# An antibody Fv against an Enterobacter TUDOR domain

The starting design was an antibody Fv set against the hypervirulence associated TUDOR domain-containing protein of the Enterobacter cloacae complex. All structures and binding changes described here were predicted by computation, and none was observed experimentally.

Target sequence: MEFKKGDVVTWSSQAAGSWKTKTGVITEVWEYKKQTRYTVKVDPKEGSTAKPKFYYPRTSALQKVS

Starting design: VH: QVQLQQSGAEVKKPGSSVKVSCKASGGTFSDYVISWVRQAPGQGLEWMGGIELALDTTNYAQKFQGRVTITADESTSTAYMELSSLRSEDTAVYYCAQGEVFDGEKIYWGKGTLVTVSS VL: SYVLTQPPSASGTPGQRVAISCSGSNSNLLYYDVHWYQQLPGAAPKLLIYSDDDRASGVPDRFSGSNSGTSASLAISRLQSEDEADYYCAAYHGRNFLAVFGGGTKVTVL

A model of the two together, with the target as the first chain:
Amino acid sequence: MEFKKGDVVTWSSQAAGSWKTKTGVITEVWEYKKQTRYTVKVDPKEGSTAKPKFYYPRTSALQKVS
Amino acid sequence: QVQLQQSGAEVKKPGSSVKVSCKASGGTFSDYVISWVRQAPGQGLEWMGGIELALDTTNYAQKFQGRVTITADESTSTAYMELSSLRSEDTAVYYCAQGEVFDGEKIYWGKGTLVTVSS
Amino acid sequence: SYVLTQPPSASGTPGQRVAISCSGSNSNLLYYDVHWYQQLPGAAPKLLIYSDDDRASGVPDRFSGSNSGTSASLAISRLQSEDEADYYCAAYHGRNFLAVFGGGTKVTVL
């Protein structure tokens, strides 16, 4: 299934030697070398002054949450 | 646990090419980005380029575009970096590093390969 | 082309806090993951901080990172003599599949 801007998605990736599960909101849909790619925004923890984090997972790694 | 074994030190003449190998053991080779980073004596780290193995997609730093070629052989779990038209300024330790696709972090580093370019 | 700028050096006495800045071209780090590496003489770089502010396994909590979207920083609190090393920021733009390193900061413990 294709995803769209506003979809809440989850995926897992390996970071620092362990699997991490992330959840975020798709903010952009774009193409790279004829493949659909997504920008996924993950907001910082409540009360943080950090910027949001932006990830670019492959479509095949994503699962829609809502 | 990924381990990266790099080929041995090389001495090259100006104008020649060098091809450094980086064999990965452990993990799933096709799921990762292999990056090449060099460091000239007394200098900082310099990203040269990388290969995303699942897509066989390479990206190069502008400085090295046209002189560097990064390839991989999944059957041997080995990545390669070839730098052509060598000059003395290319004398450096060349590192391979393996990281997570799209997160960009470099988790595992090879021990480095010294390439010396001298006449 | 995109560059990262670090101060060439920083220093402190044991117990102090030292901060190392990392600024991207046009003060733009919003879409970049910033990583920090420590390098002891003769060694390969060691990952300290990934994804702006996450500590790598085994890294003491006196190391912390931040990225406001306009600049990034590595802070070393309770400075110790073993923290004397070179520190590099790296910015990774996953959409463009490109990375760049800062020039490095030599931290001296006085």

Residues are numbered sequentially along each chain, not by an antibody convention. The heavy chain reached the target's Q14–A16 stretch and R58 with CDR-H3, while CDR-H2 met target Y32, K33 and R58. On the light chain, CDR-L1 and CDR-L2 gathered around target K51, K53 and F54, and CDR-L3 lay against target E28, W30 and Y56. Each trial was made from, and compared with, the parent sequence, meaning the best design up to that point.

## The light chain framework and CDR-L3

Trial 1 combined light Y50G and R95P. Framework Y50 had rested on target A15 and A16, while R95 in CDR-L3 formed a salt bridge with target E28 and lay against W30 and Y56. The pair was computed to be unfavorable, and the model found no reliable pose. Losing a ring and a charge together may have removed too much support.

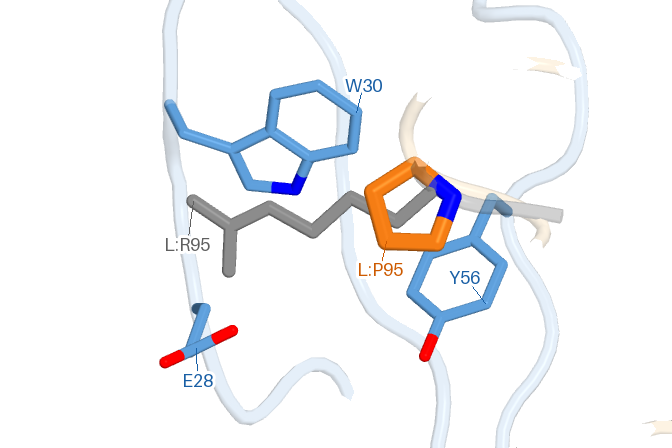
Light R95P near target E28, W30 and Y56, with the old side chain gray, the new one orange and target residues blue. Throughout, dashed lines are the polar contacts of just the one model drawn; only those that persist from model to model count as bonds in the text.

Trial 2 paired light Y50K with G94P, replacing the tyrosine on target A15 and A16 and a glycine that grazed target Y56. The modelled interaction got weaker, with no dependable placement. Proline may have restricted the loop, or lysine may have suited this basic surface poorly.

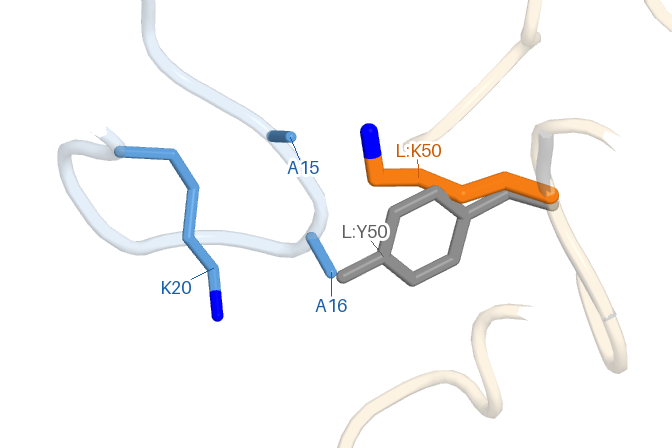
Light Y50K, laid onto the earlier design's pose, near target A15, A16 and K20.

Trial 3 made light D52E and R95W, altering the salt-bridge partners of target K51 and E28, respectively. It underperformed badly in silico, and its pose was uncertain. Glutamate kept its charge with a longer reach, whereas tryptophan could not pair ionically with E28, making it the likelier culprit.

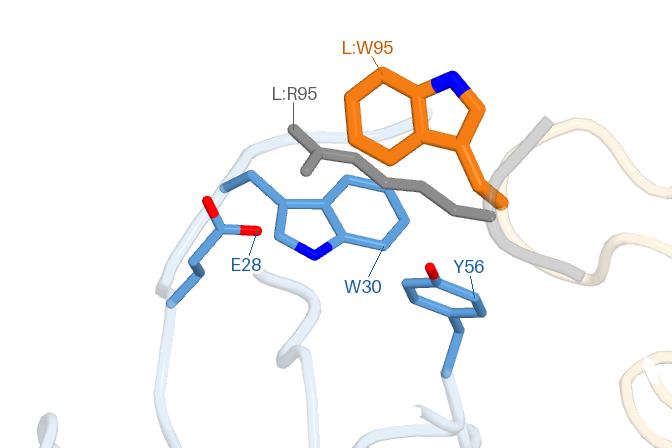
Light R95W beside target E28, W30 and Y56.

## The heavy chain around target Y32 and R58

Trial 4 introduced heavy T57W and V101Q. The threonine, in CDR-H2, had lain against target Y32 and K33, and the valine, in CDR-H3, only brushed target R58. This variant was predicted to bind more tightly and became the parent sequence. W57 packed against target W30 and Y32 and hydrogen-bonded to the latter, while Q101 hydrogen-bonded to R58. Heavy D31 also gained a salt bridge to R58, though light F97 left target Y32. Added aromatic packing and polar contact probably helped, but neither mutation could be credited separately.

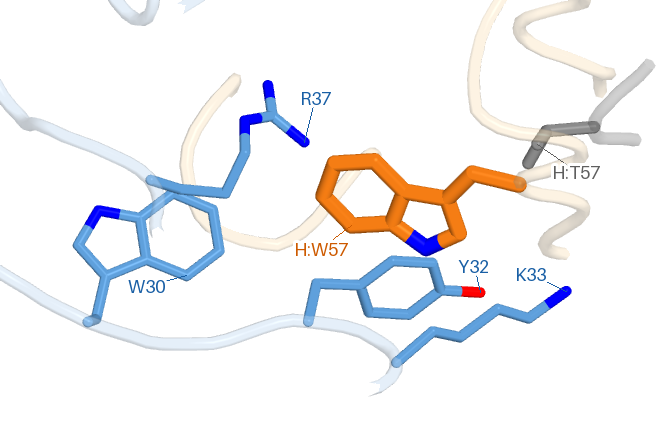
Heavy T57W among target W30, Y32, K33 and R37.

## Contacts with target A15, E28 and the lysines

Trial 5 tested light Y50H and R95Y. Y50 had covered target A15 and A16 and hydrogen-bonded to the A15 backbone, and R95 still paired with target E28. The modelled interaction got much weaker, and no trustworthy pose emerged. A tyrosine at 95 might have packed on target W30, but offered no charge for E28.

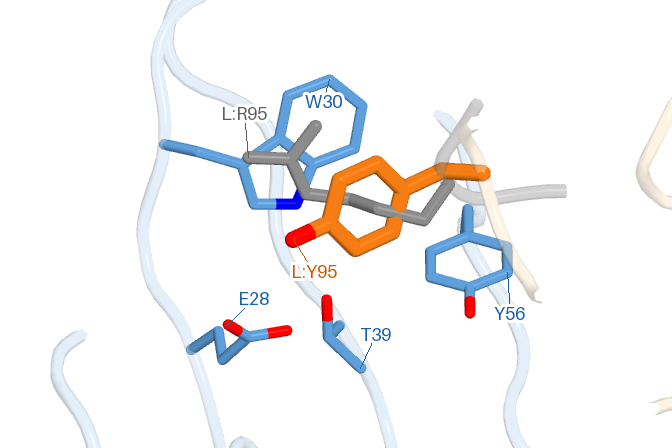
Light R95Y with target E28, W30, T39 and Y56.

Trial 6 combined heavy D56E with light D52E and R95F. The old residues had formed salt bridges with target K33, K51 and E28, in that order. The set was computed to be strongly unfavorable and could not be placed with confidence. Both acidic mutations preserved charge, so suspicion fell mainly on the lost arginine.

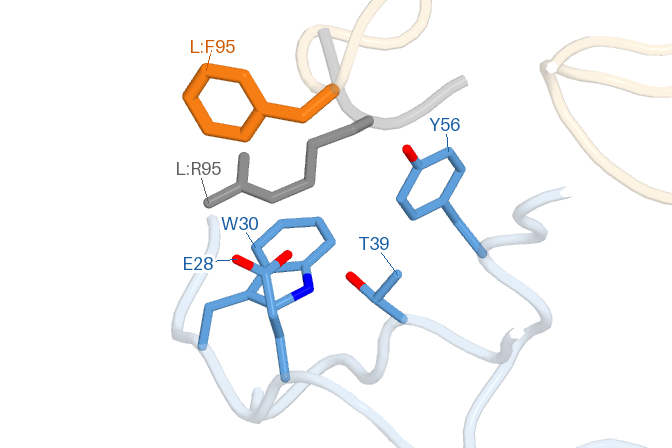
Light R95F with target E28, W30, T39 and Y56.

Trial 7 made light R95P alone, removing the side chain that spanned target E28, W30 and Y56. It was predicted to bind far more weakly, again without a settled pose. Here the damage belonged to one position, although proline could have distorted the loop as well as removing charge and packing.

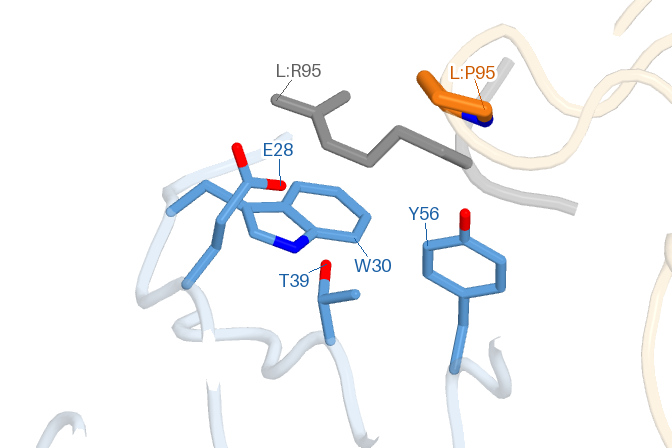
Light R95P with target E28, W30, T39 and Y56.

Trial 8 made light D33N in CDR-L1, where the aspartate had a salt bridge to target K51. It outperformed the parent sequence in silico and was carried forward. The asparagine hydrogen-bonded to K51 and to the backbone of target F54, and heavy I107 gained contact with target A15. An amide can both donate and accept hydrogen bonds, and the charge may have been dispensable because light D52 also paired with K51.

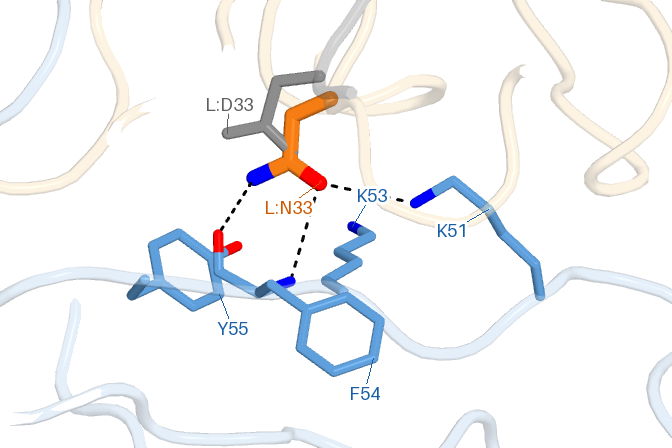
Light D33N near target K51, K53, F54 and Y55.

## The target's S13–G17 stretch and its surroundings

Trial 9 brought together heavy E100L and light S57F and R95M. E100 had hydrogen-bonded to target S13, S57 made a backbone hydrogen bond with target A16 and touched G17, and R95 paired with target E28. The combination was computed to be unfavorable. L100 packed along target S13 to A15, F57 scarcely reached A16, and M95 kept the arginine's packing without its salt bridge. Nonpolar contact apparently did not repay the polar bonds given up.

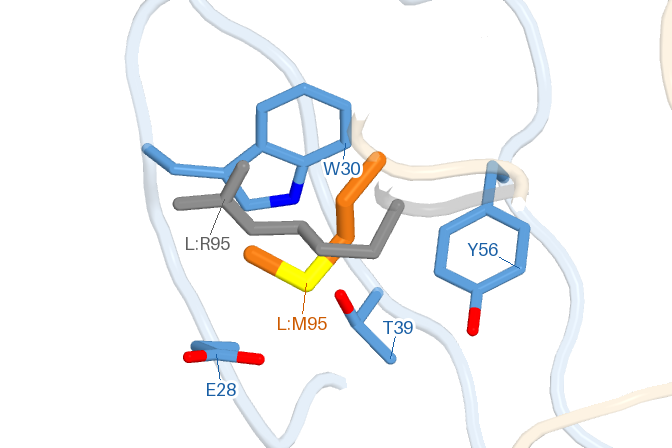
Light R95M with target E28, W30, T39 and Y56.

Trial 10 changed the ring on target A15 and A16 by itself, with light Y50D. Predicted binding was essentially unchanged, although the aspartate hardly touched either alanine. The ring therefore seemed dispensable, which suggested that the earlier losses involving this position came from the accompanying mutations or the particular replacements.

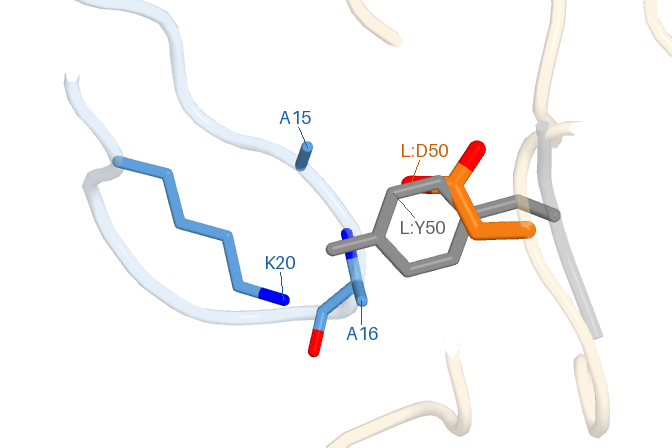
Light Y50D near target A15, A16 and K20.

## The heavy chain loops

Trial 11 combined the reversions heavy W57T and Q101V with heavy E105F. W57 had packed on target W30 and Y32, Q101 lay on R58, and E105 skimmed A15. The variant performed about as well as the parent sequence in silico. T57 touched target K33, V101 grazed R58 and F105 packed on A15. That packing, along with new hydrogen bonds from heavy T58 and N59 to target K33 and Y32, may have offset the reversions.

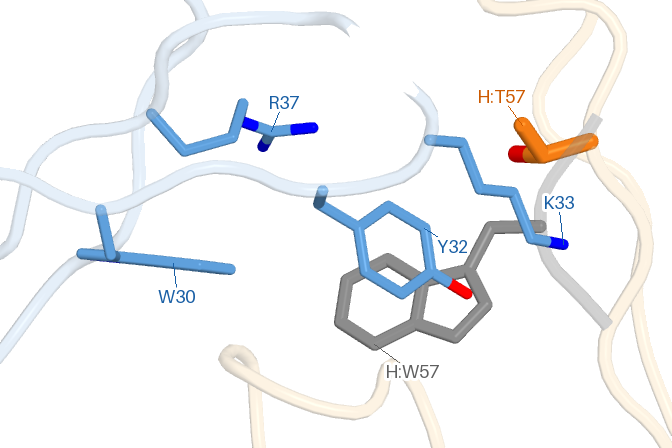
Heavy W57T among target W30, Y32, K33 and R37.

Trial 12 made heavy L55N and Q101D with light S57M. L55 had contacted target Q35, R37 and R58, Q101 rested on R58, and S57 held target A16 and G17. The modelled interaction hardly changed. D101 gained a salt bridge to R58, but N55 kept only Q35, and M57 lay on target G17 and S18 without the backbone bond. Gains and losses plausibly cancelled.

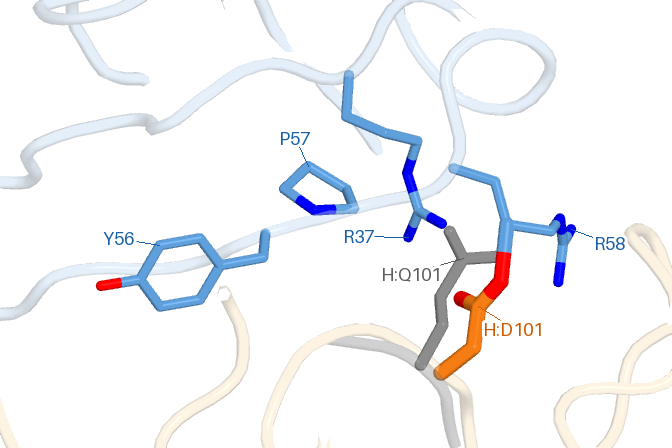
Heavy Q101D near target R37, Y56, P57 and R58.

## The target's charged patches

Trial 13 tested light L30E, D52Y and R95N. L30 had packed on target K51 and bonded to it through the backbone, while D52 and R95 paired with target K51 and E28. The modelled interaction got much weaker. E30 barely reached target F54, Y52 lay on K53, and N95 retained only W30. Light Y32 also lost its bond to K51, so the likely cause was a loosening of the hold on both K51 and E28.

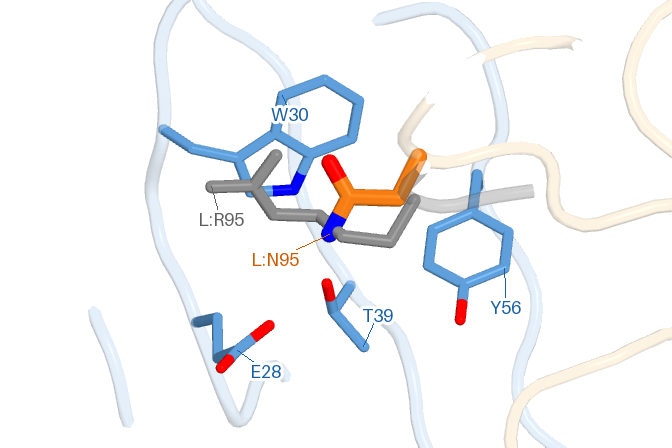
Light R95N with target E28, W30, T39 and Y56.

Trial 14 made light R95K alone, at the contact with target E28, W30 and Y56. It was computed to be roughly neutral. Lysine preserved both the salt bridge and the packing, suggesting that a long, positively charged side chain mattered more than arginine specifically.

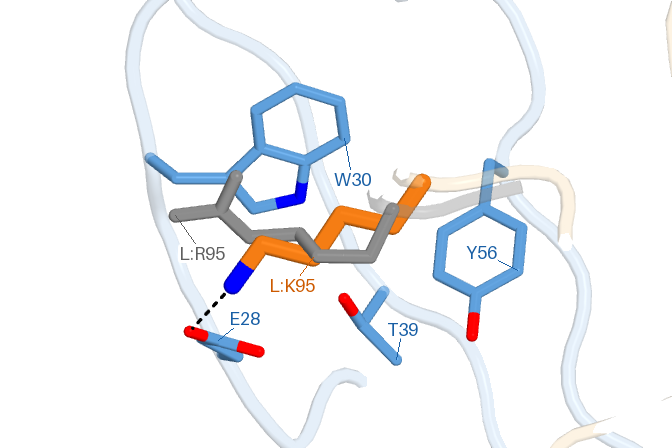
Light R95K with target E28, W30, T39 and Y56.

Trial 15 paired heavy I107Y with light D53K. I107, in CDR-H3, had packed on target A15 and A16, and D53, in CDR-L2, formed a salt bridge with target K53. The variant was predicted to bind far more weakly. Y107 made no stable contact, and the new lysine sat close to target K53. Repulsion in place of attraction was a plausible cause, though the mutations were not separated.

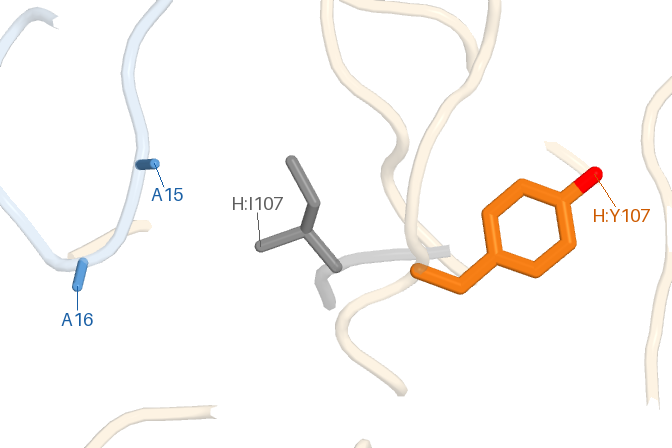
Heavy I107Y near target A15 and A16.

## CDR-H2, CDR-H3 and CDR-L3

Trial 16 made heavy W57I, replacing the ring on target W30 and Y32. In silico, it was level with the parent sequence. Isoleucine packed on target K33, while heavy T58 and N59 picked up hydrogen bonds to K33 and, for N59, to Y32. The loop seemed to have more than one comparable way to engage this edge.

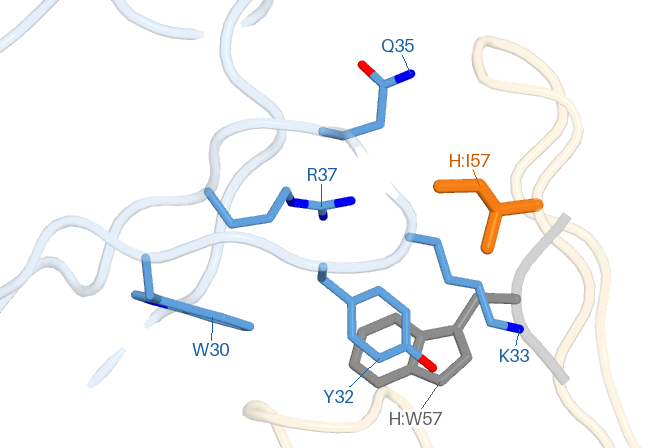
Heavy W57I among target W30, Y32, K33, Q35 and R37.

Trial 17 combined heavy L55Y, Q101V and I107Y. L55 had touched target Q35, R37 and R58, Q101 lay on R58, and I107 on A15 and A16. The set was computed to be favorable and became the parent sequence. Heavy Y55 packed on Q35 and R58, V101 brushed R58, and Y107 covered target A16 and G17. Heavy D103 gained a salt bridge to target K22 and a hydrogen bond to target Y55, and heavy E105 bonded to the A16 backbone, although light N33 lost its bond to target F54. A better-seated CDR-H3 may explain the gain, which no single mutation could claim. Y107's presence here also pointed toward light D53K as the problem in trial 15.

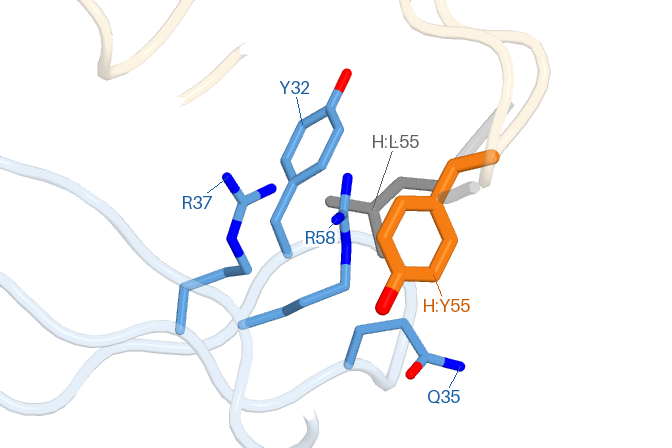
Heavy L55Y near target Y32, Q35, R37 and R58.

Trial 18 made light G94A and R95K. The glycine had just touched target Y56, and the arginine spanned target E28, W30 and Y56. The pair underperformed in silico. A94 packed on Y56 and K95 kept the arginine's contacts, but heavy D103 lost its polar bonds to target K22 and Y55. Since R95K had been neutral in an earlier parent, the added methyl group was the likelier cause, though local contacts did not explain the loss.

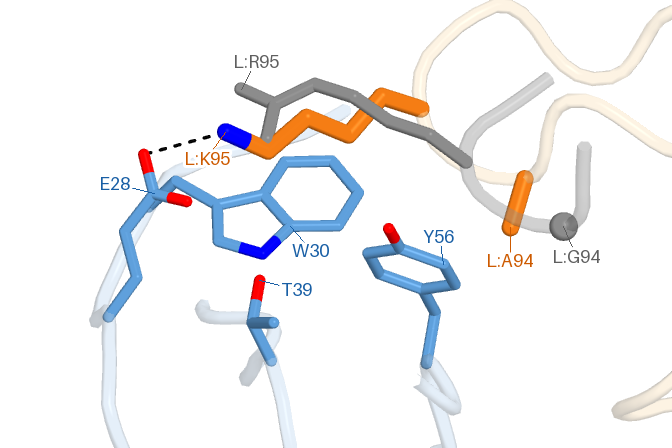
Light R95K and G94A with target E28, W30, T39 and Y56.

## The final design and the target's preferences

The best design overall came from trial 17 and carried heavy L55Y, T57W and I107Y and light D33N, with heavy 101 back to valine. It was predicted to bind far more tightly than the starting design, with a confidently modelled interface.

Final design: VH: QVQLQQSGAEVKKPGSSVKVSCKASGGTFSDYVISWVRQAPGQGLEWMGGIELAYDWTNYAQKFQGRVTITADESTSTAYMELSSLRSEDTAVYYCAQGEVFDGEKYYWGKGTLVTVSS VL: SYVLTQPPSASGTPGQRVAISCSGSNSNLLYYNVHWYQQLPGAAPKLLIYSDDDRASGVPDRFSGSNSGTSASLAISRLQSEDEADYYCAAYHGRNFLAVFGGGTKVTVL

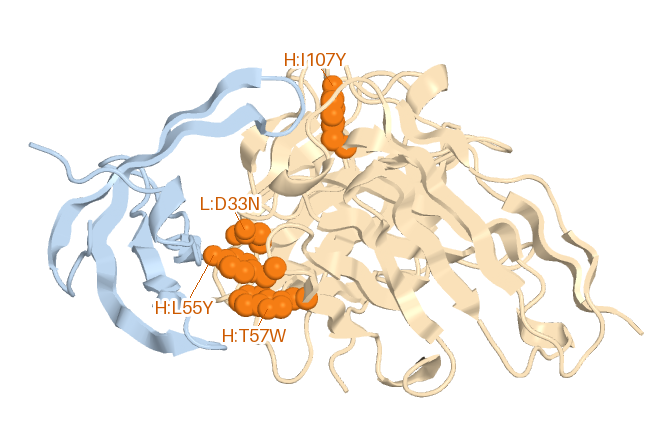
The final complex, with the target pale blue, the binder pale orange and side chains that differ from the start as orange spheres.

The predictions most clearly favored a long, positive side chain at light 95, pairing with target E28 while lying on W30 and Y56. They also favored keeping aspartates at light 52 to 54 opposite target K51 and K53, with a neutral amide at light 33.

On the heavy chain, the favored design placed aromatic rings at 55, 57 and 107, against target Q35 and R58, Y32, and A16 and G17, respectively. Heavy F102 packed on target W11 and P57, while heavy E52, E100 and D103 supplied polar partners for target R58, S13 and K22. Heavy 57 and 101 and light 50 appeared to tolerate some variation.

The changes to avoid, judged mostly from combined mutations, were an uncharged residue at light 95, a positive charge facing target K53, replacement of light G94, and trading polar bonds along target S13 to A16 for hydrophobic bulk.